Mutating a small helical binder against a Sinorhizobium DNA-binding protein

This site offers no single kind of chemistry to grip. Acidic side chains and small polar residues lie among a few hydrophobic patches, spread over helices and loops. A binder has to cover the greasy parts while giving partners to the polar groups it buries.

The target, a DNA-binding protein from Sinorhizobium, has this sequence: MMKLTDVRNRKSTTEVAALVNERMAHFNQQGLYGAEVYDALSTDTELPMQLETADIEGISGDTPVALKFRRHRGQPPPFLKLSGKRVVYPRFEYFQWLKDRYVSRTSKKAAEDYTRTAAE

The starting design is a 92-residue minibinder: MDLEARERLMLAAYRQALRERRPGESLAEARRRFRRVAERIFRDDPDPYFRRIAIAFFGYNIKPVVDDEAKAREAIRRILREYREYYRARLR

In silico complex, binder last:
């Protein structure tokens, strides 16, 4: 009975990641897209205050291994170490980090290249 | 600055943003107005975590087109509770 569900839980989006997608759609319906959506999500108290690594993998694709590597190197996003070896990521800082990554990747040069190609 | 003072300041910012409203603003324009007021009012707060949270909060998670101070006060209390509980103490 639980076998297929167990496999999906190991590989699939968490309930939190699904809620984030619903809140993204909510903001998209209000006309927010791109970096502005991440800004809005960062202070959206309908979402949990803290995100786990499985939630983050479902949201942005950053794997638990990649996140562990970033933590070891002192790289963002910031995290909290709970009792034991569990880590959580404050929602505010995580989505602010995504906002900065999104804006940084749509650089002036990338926009110029798109415009040049369209004009040609 | 204690939590009650920050609540009062955020409510004052909300009221100021409403006072600066212009006829015919789109939702996007109202959000930008709320952001500008927040940036102006919270720029000099001594806690950088509070500044970042307050500025990001205004315009998106206080609805700028609904003049409902009771809802605004409740939203402000929720985000300040979050600020108190872990951002201020754990990320500095």
């Amino acid at each position: 009975m639980m076998k297929l569900t167990d496999v999906r839980n190991r590989k699939s989006t968490t309930e939190v990641a699904a809620l984030v997608n619903e809140r993204m759609a909510h903001f998209n319906q209000q006309g927010l897209y791109g970096a502005e959506v991440y800004d809005a999500l960062s202070t959206d108290t309908e979402l949990p205050m803290q995100l786990e690594t499985a939630d983050i993998e479902g949201i942005s694709g950053d794997t638990p291994v990649a996140l562990k590597f970033r933590r070891h190197r002192g790289q963002p996003p910031p995290f909290l170490k709970l009792s034991g070896k569990r880590v959580v990521y404050p929602r505010f800082e995580y989505f602010q980090w995504l906002k900065d990554r999104y804006v940084s990747r749509t650089s002036k040069k990338a926009a110029e290249d798109y415009t040049r190609t369209a004009a040609e | 600055m204690d939590l009650e003072a920050r609540e009062r300041l955020m409510l004052a910012a909300y009221r100021q943003a409403l006072r600066e409203r212009r006829p015919g603003e789109s939702l996007a324009e109202a959000r930008r107005r709320f952001r500008r007021v927040a940036e102006r009012i919270f720029r000099d707060d001594p806690d950088p975590y509070f500044r970042r949270i307050a500025i990001a909060f205004f315009g998106y998670n206080i609805k700028p087109v609904v003049d409902d101070e009771a809802k605004a006060r409740e939203a402000i209390r929720r985000i300040l509770r979050e600020y108190r509980e872990y951002y201020r103490a754990r990320l500095r």

All structures and outcomes here are computed predictions, and none has been tested by experiment. The binder meets the target with helices 2, 3 and 4. Each candidate carries mutations in the binder and is compared with the current lead, initially the starting design.

The first candidate is R52V+N61Q, both in helix 3. Arg52 rests on target Phe92 and forms a salt bridge with target Glu93, while Asn61 hydrogen-bonds to the target backbone at Ala40 and Thr43 and to the Thr43 side chain. The predicted effect on binding is a large reduction. No reliable complex emerges. Valine cannot form the salt bridge, and glutamine may place its amide too far out, so either could be responsible.

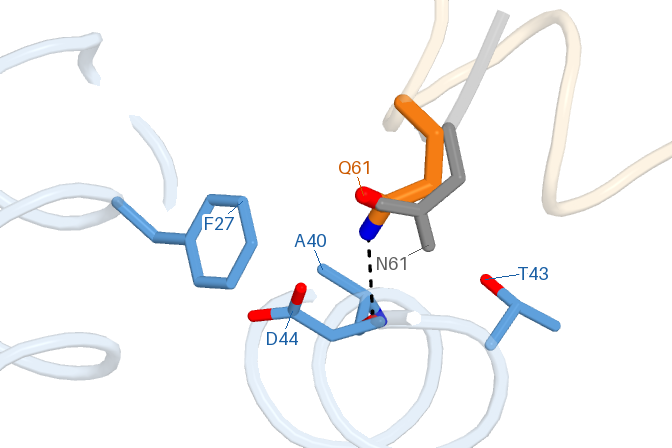
N61Q near target Phe27, Ala40, Thr43 and Asp44, with the old side chain gray, the new one orange and target residues blue. Each close-up shows one of several predicted models, with close polar atoms joined by dashes; the text follows the consensus of the predictions, so the two can differ.

A56F+F57T changes neighbors in helix 3. Ala56 only grazes the target around Asp39 and Phe92, and Phe57 lies against target Thr43. Scored against the current lead, its predicted binding is far worse. Its placement is uncertain, but a rigid ring may crowd position 56, and threonine covers much less surface than phenylalanine at 57.

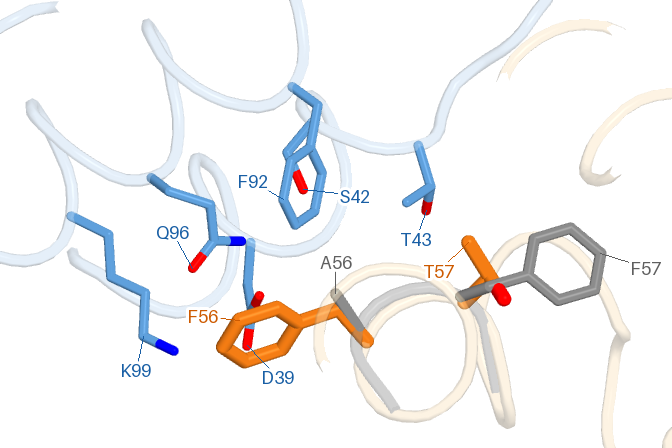
A56F+F57T laid onto the starting pose, near target Asp39, Thr43 and Phe92.

R31F+F57N+R90M spans the binding helices. Arg31, in helix 2, hydrogen-bonds to target Gln30 and leans on target Leu32; Phe57 covers target Thr43; Arg90 has no lasting contact. On this prediction, the mutations would make binding much weaker. There is no trustworthy pose to inspect, though losing both a hydrogen-bond donor and an aromatic contact is a plausible cause.

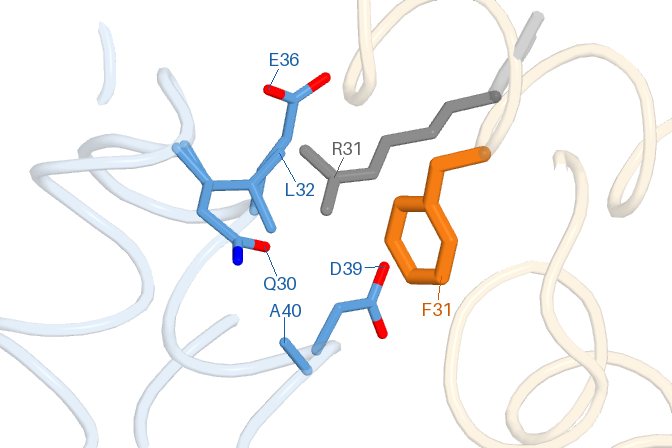
R31F near target Gln30, Leu32 and Glu36.

N61E+E85P replaces Asn61, with its bonds to target Ala40 and Thr43, and Glu85, which brushes target Met49 from helix 4. The pair is expected to weaken binding greatly. The model finds no convincing docking. Glutamate cannot donate a hydrogen bond to a backbone carbonyl, and proline tends to break helices, so both are suspect.

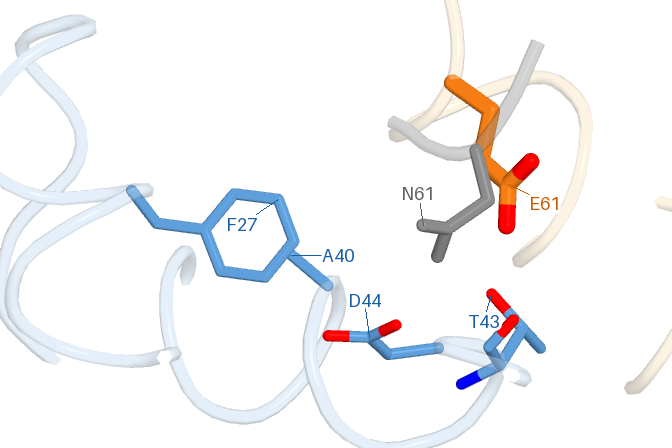
N61E laid onto the starting pose, near target Ala40, Thr43 and Asp44.

R31L+Y49W+L91M changes Arg31, the partner of target Gln30 and Leu32, along with Tyr49, which skims target Glu93, and Leu91, which has no steady contact. The computed effect on binding is a large reduction. Trp49 now lies against target Phe92 and Glu93, but Leu31 and Met91 hold nothing. The added aromatic contact may be too little to repay the loss of arginine's reach and hydrogen bond.

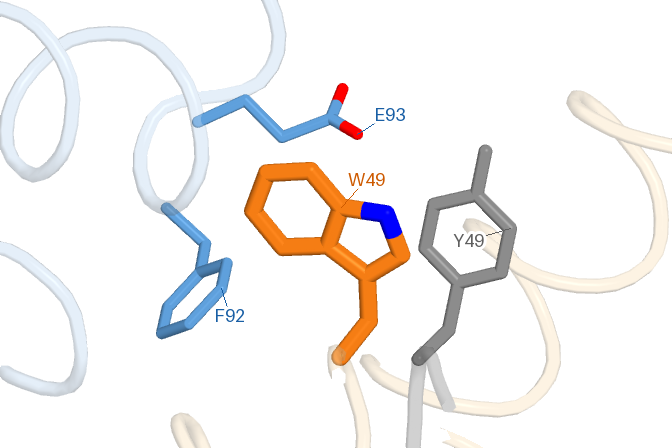
Y49W near target Phe92 and Glu93.

E82L+R90Q alters helix 4. Glu82 touches target Thr45 and Met49 and forms a salt bridge with target Arg91, while binder Arg90 is not engaged. This variant's modelled binding is judged far worse. Leu82 keeps only the Met49 contact, and Gln90 reaches target Leu80. The likely cost is leaving the target's arginine without its countercharge.

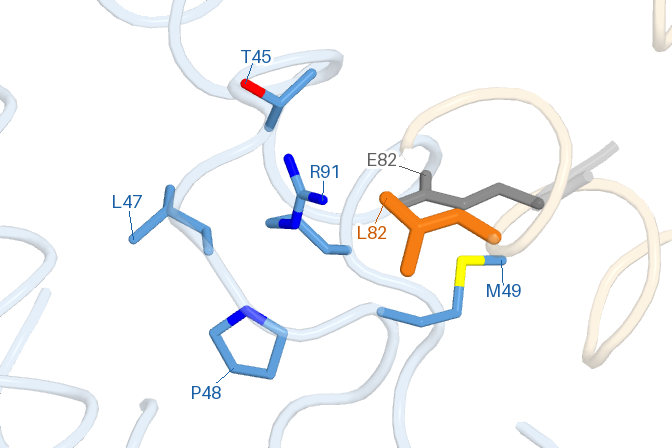
E82L near target Thr45, Met49 and Arg91.

E82Q+Y87M again replaces the glutamate paired with target Arg91, together with a tyrosine that makes no steady contact. On this prediction, binding would be much weaker. Gln82 hydrogen-bonds to target Arg91 and the backbone of target Thr45 and Leu47, Met87 stays unengaged, and binder Asn61 loses its bond to the target Thr43 backbone. Neutral hydrogen bonds seem a poor substitute for the charge, although Y87M may contribute.

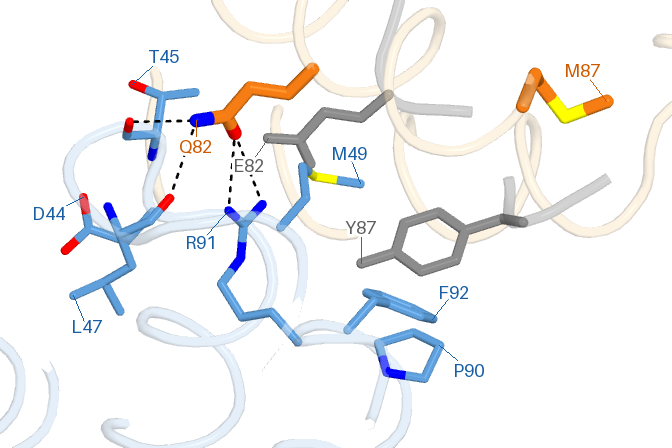
E82Q+Y87M near target Thr45, Leu47, Met49 and Arg91.

In I53V+Y86R, the original Ile53 sits on target Phe92, while Tyr86 lies over target Met49 and Pro90 and hydrogen-bonds to the Met49 backbone. These mutations are expected to weaken binding. Val53 still meets Phe92. Arg86 keeps Pro90 and gains a salt bridge to target Glu93 but leaves Met49, and binder Asn61 loses its bond to the target Thr43 backbone. A new ion pair apparently need not make up for lost packing.

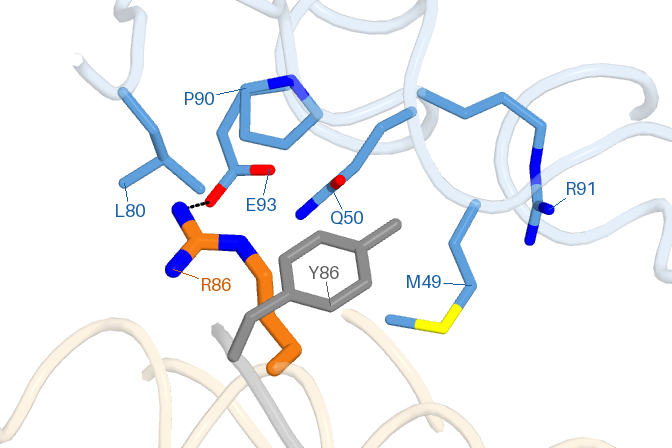
Y86R near target Met49, Pro90 and Glu93.

Y49F+F57I changes Tyr49, at the fringe of target Glu93, and Phe57, on target Thr43. The predicted effect on binding is a large reduction, with no dependable pose. Every Phe57 replacement so far shares that result, which suggests that hydrophobicity is insufficient and the ring's shape matters, though none was made alone.

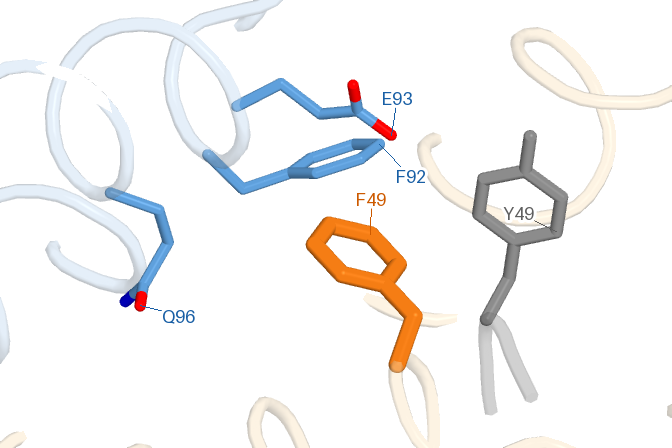
Y49F near target Phe92, Glu93 and Gln96.

Y60W+N61K replaces Tyr60, which spans target Leu32, Asp39 and Ala40, and Asn61, bonded to target Ala40 and Thr43. Against the current lead, its computed binding is far worse. Trp60 shifts to target Phe27, Ala40 and Thr43, hydrogen-bonding to the last. Lys61 makes no steady contact, and binder Arg31 loses its bond to target Gln30. The larger residues probably disturb a closely fitted polar patch.

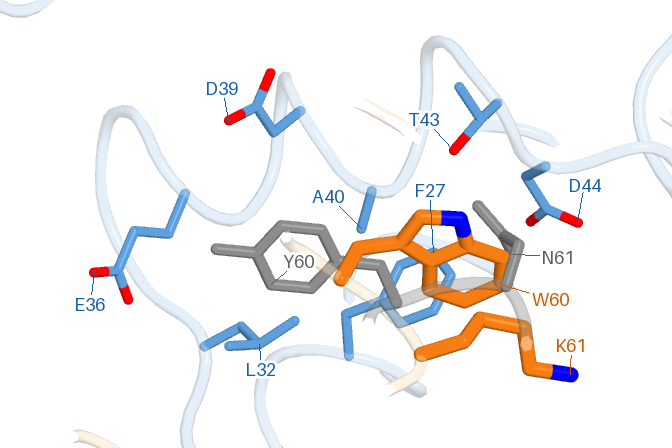
Y60W+N61K near target Phe27, Leu32, Ala40 and Thr43.

R31H+I79T changes Arg31, on target Gln30 and Leu32, and Ile79, which meets target Thr43 from helix 4. On this prediction, the pair would make binding much weaker. The complex is too uncertain to read. Histidine may fall short of Gln30, and threonine would offer less nonpolar cover for Thr43.

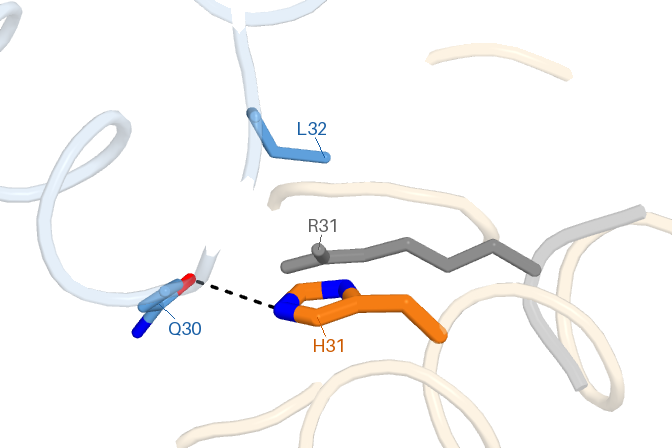
R31H near target Gln30 and Leu32.

A56L+R78K+A89L involves Ala56, only lightly touching the target around Asp39 and Phe92; Arg78, hydrogen-bonded to target Thr45; and Ala89, with no steady contact. The combination is expected to improve binding, and it becomes the current lead. Leu56 settles against target Asp39 and Phe92, Leu89 reaches target Leu80, and Lys78 still touches Thr45 without the hydrogen bond.

Elsewhere, binder Tyr49, Arg52 and Tyr60 gain hydrogen bonds to target Glu93, Gln96 and Glu36 respectively, while binder Arg35 loses its salt bridge to target Asp39. Leucines plausibly fill space that alanines left empty, but no single mutation can be credited.

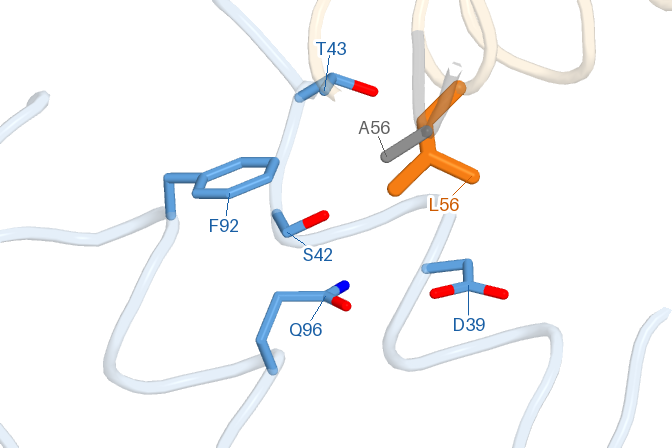
A56L near target Asp39, Thr43, Phe92 and Gln96.

I53M+E82D is built on this new lead, where Ile53 touches target Phe92 and Glu82 contacts target Met49 and Arg91. The predicted effect on binding is an improvement, so both mutations are carried forward into the current lead. Met53 and Asp82 keep those contacts, including the salt bridge, and binder Lys78 gains an ion pair with target Glu46. Binder Tyr49 loses its bond to target Glu93, and Tyr86 leaves target Phe92. Unlike leucine or glutamine, aspartate preserves the charge at 82; its shorter reach or methionine's flexibility may let the helices seat better.

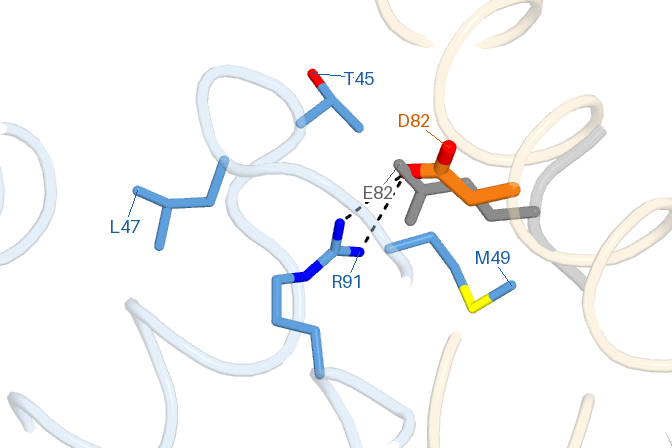
E82D near target Thr45, Met49 and Arg91.

N61H+P64V replaces Asn61, which bonds to target Ala40 and Thr43 and now also touches target Asp44, and Pro64, a loop residue without steady contact. This variant's predicted binding is judged worse. His61 retains the hydrogen bonds and adds target Phe27, Val64 stays free, and binder Tyr60 loses its bond to target Glu36. The ring may nudge its neighbor, or the loop may miss proline's rigidity.

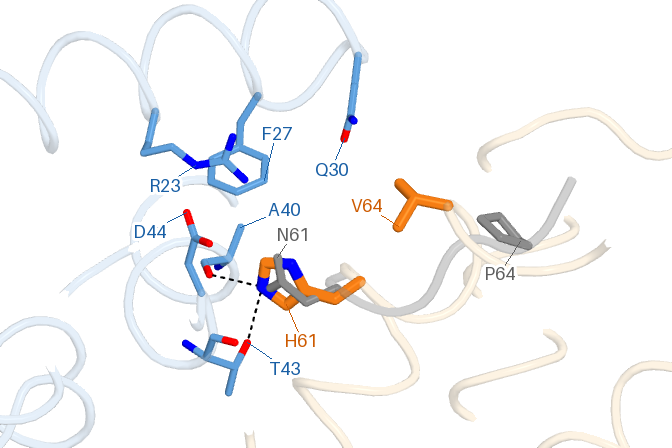
N61H+P64V near target Phe27, Ala40, Thr43 and Asp44.

L27K+E85D+Y86F changes Leu27, in helix 2 against target Gln30; Glu85, now touching target Met49 and bonded to target Gln50; and Tyr86, over target Met49 and Pro90. On this prediction, binding would be much weaker. Lys27 disengages and Asp85 hardly reaches Met49, while Phe86 keeps its packing and adds target Glu93. Binder Arg90 pairs with Glu93, but Tyr60 loses its bond to target Glu36. Loosening both edges of the interface may explain the drop.

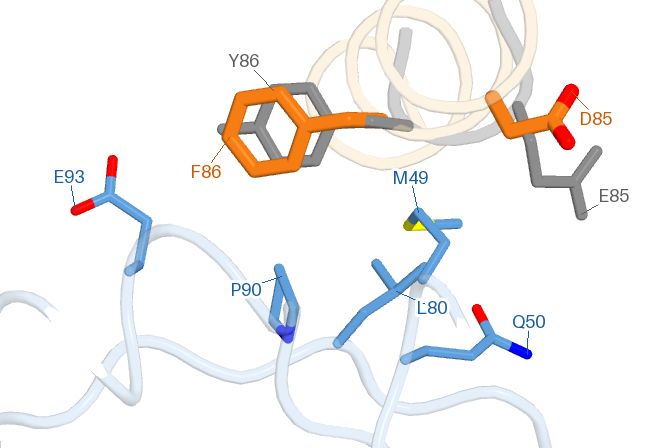
Y86F+E85D near target Met49, Gln50, Pro90 and Glu93.

L27F+R31T+M53Q replaces Leu27 and Arg31, both on target Gln30, and Met53, on target Phe92. It is expected to weaken binding greatly. Phe27 of the binder moves to target Leu32, Thr31 holds nothing, and Gln53 remains on Phe92. Binder Arg90 again pairs with target Glu93, and Tyr60 loses its bond to target Glu36. Abandoning Gln30 and setting an amide against a hydrophobic ring are both likely costs.

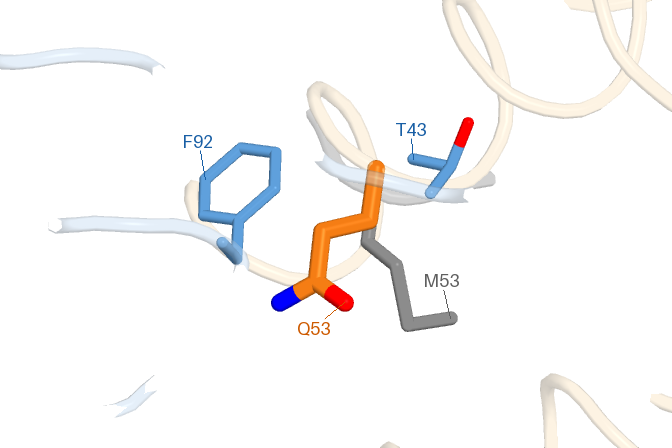
M53Q near target Thr43 and Phe92.

R31V+L56R+K78R changes Arg31, on target Gln30 and Leu32; Leu56, between target Asp39 and Phe92; and Lys78, beside target Thr45 and Glu46. The computed effect on binding is a large reduction. Val31 loses contact, while Arg78 keeps lysine's partners. Arg56 forms a salt bridge with Asp39 and bonds to target Gln96, but lies near the like charge of target Lys99. Binder Arg35 regains Asp39 as Arg52 loses its bond to Gln96. Repulsion and the missing Arg31 may outweigh the new ion pairs.

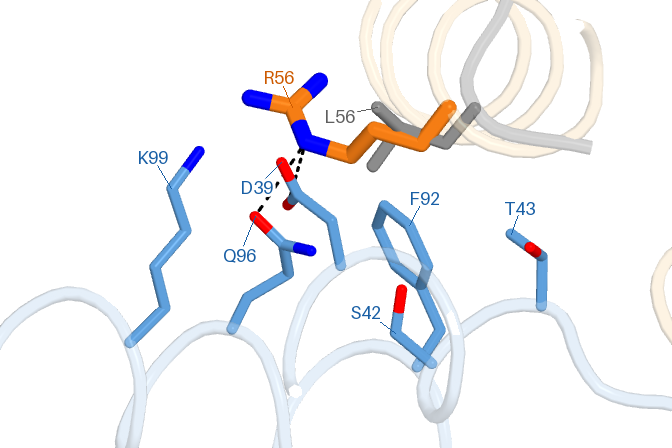
L56R near target Asp39, Phe92, Gln96 and Lys99.

P23E+N61H combines a change at Pro23, a loop residue with no steady contact, with replacement of the asparagine bonded to target Ala40 and Thr43. Against the current lead, its modelled binding is far worse. Glu23 makes no contact. His61 touches target Phe27 but lacks the bond to the Thr43 backbone, and binder Tyr60 loses its bond to target Glu36. A poorer histidine fit and a looser loop could both contribute.

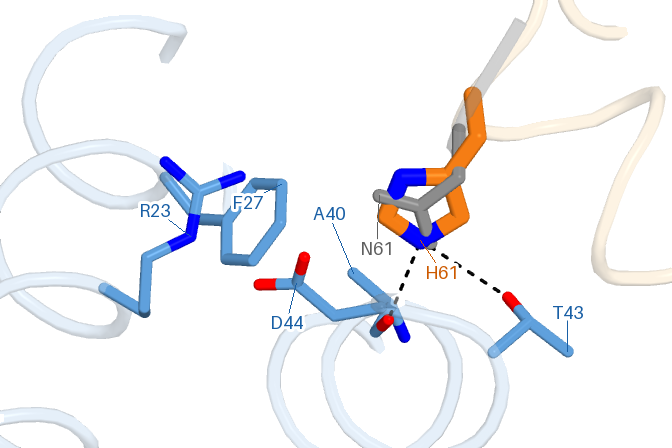
N61H near target Arg23, Phe27, Ala40 and Thr43.

A12R+N61H changes Ala12, unengaged in helix 1, and the same asparagine at target Ala40 and Thr43. On this prediction, the pair would make binding weaker. Arg12 stays off the target, and His61 keeps the hydrogen bonds and touches target Phe27, while binder Tyr60 again loses its bond to target Glu36. Histidine has now fared worse alongside three different mutations, which points to its bulk as a shared liability.

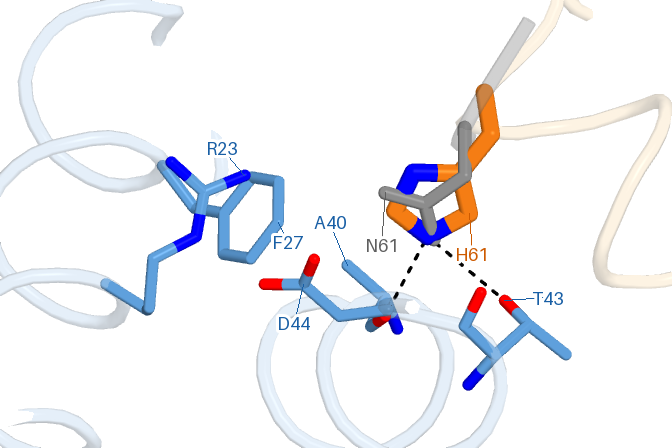
N61H near target Phe27, Ala40, Thr43 and Asp44.

The best design overall is the start plus I53M+A56L+R78K+E82D+A89L. Its predicted binding is far better than the starting design's, and its interface is modelled with confidence.

Its sequence is: MDLEARERLMLAAYRQALRERRPGESLAEARRRFRRVAERIFRDDPDPYFRRMAILFFGYNIKPVVDDEAKAREAIRKILRDYREYYRLRLR

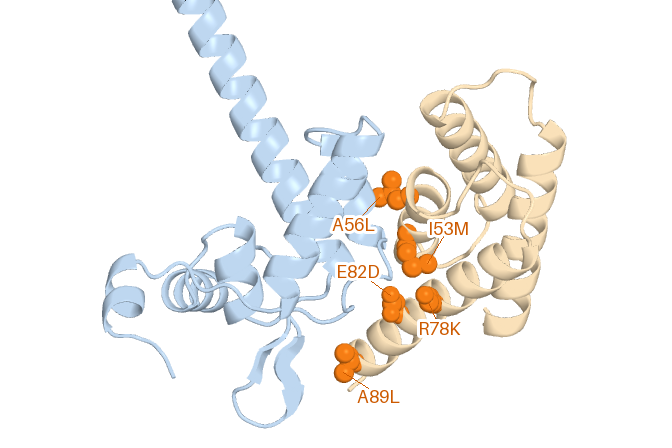
The final complex, with the target pale blue, the binder pale orange and side chains that differ from the start as orange spheres.

For this target, the predictions favor a close polar fit surrounded by nonpolar packing, with the caution that mutations were always made in groups. At the center, they favor a compact amide at binder position 61 for target Ala40 and Thr43, with binder Phe57 and Ile79 covering that threonine and binder Tyr60 bonding to target Glu36. Around target Phe92, they favor flexible nonpolar side chains, Met53 and Leu56, beside the binder's Tyr49 and Arg52.

At the edges, they favor a long hydrogen-bond donor, binder Arg31, for target Gln30, supported by binder Leu27. Helix 4 does best with Asp82 opposite target Arg91, Lys78 near target Glu46, Glu85 reaching target Gln50, Tyr86 over target Met49 and Pro90, and Leu89 on target Leu80.

The predictions argue against enlarging binder position 61, removing the ring at 57, shortening Arg31, neutralizing 82, or putting a rigid ring or positive charge at 56. New contacts often appear in candidates predicted to bind more weakly, so the favored changes add packing while leaving these anchors in place.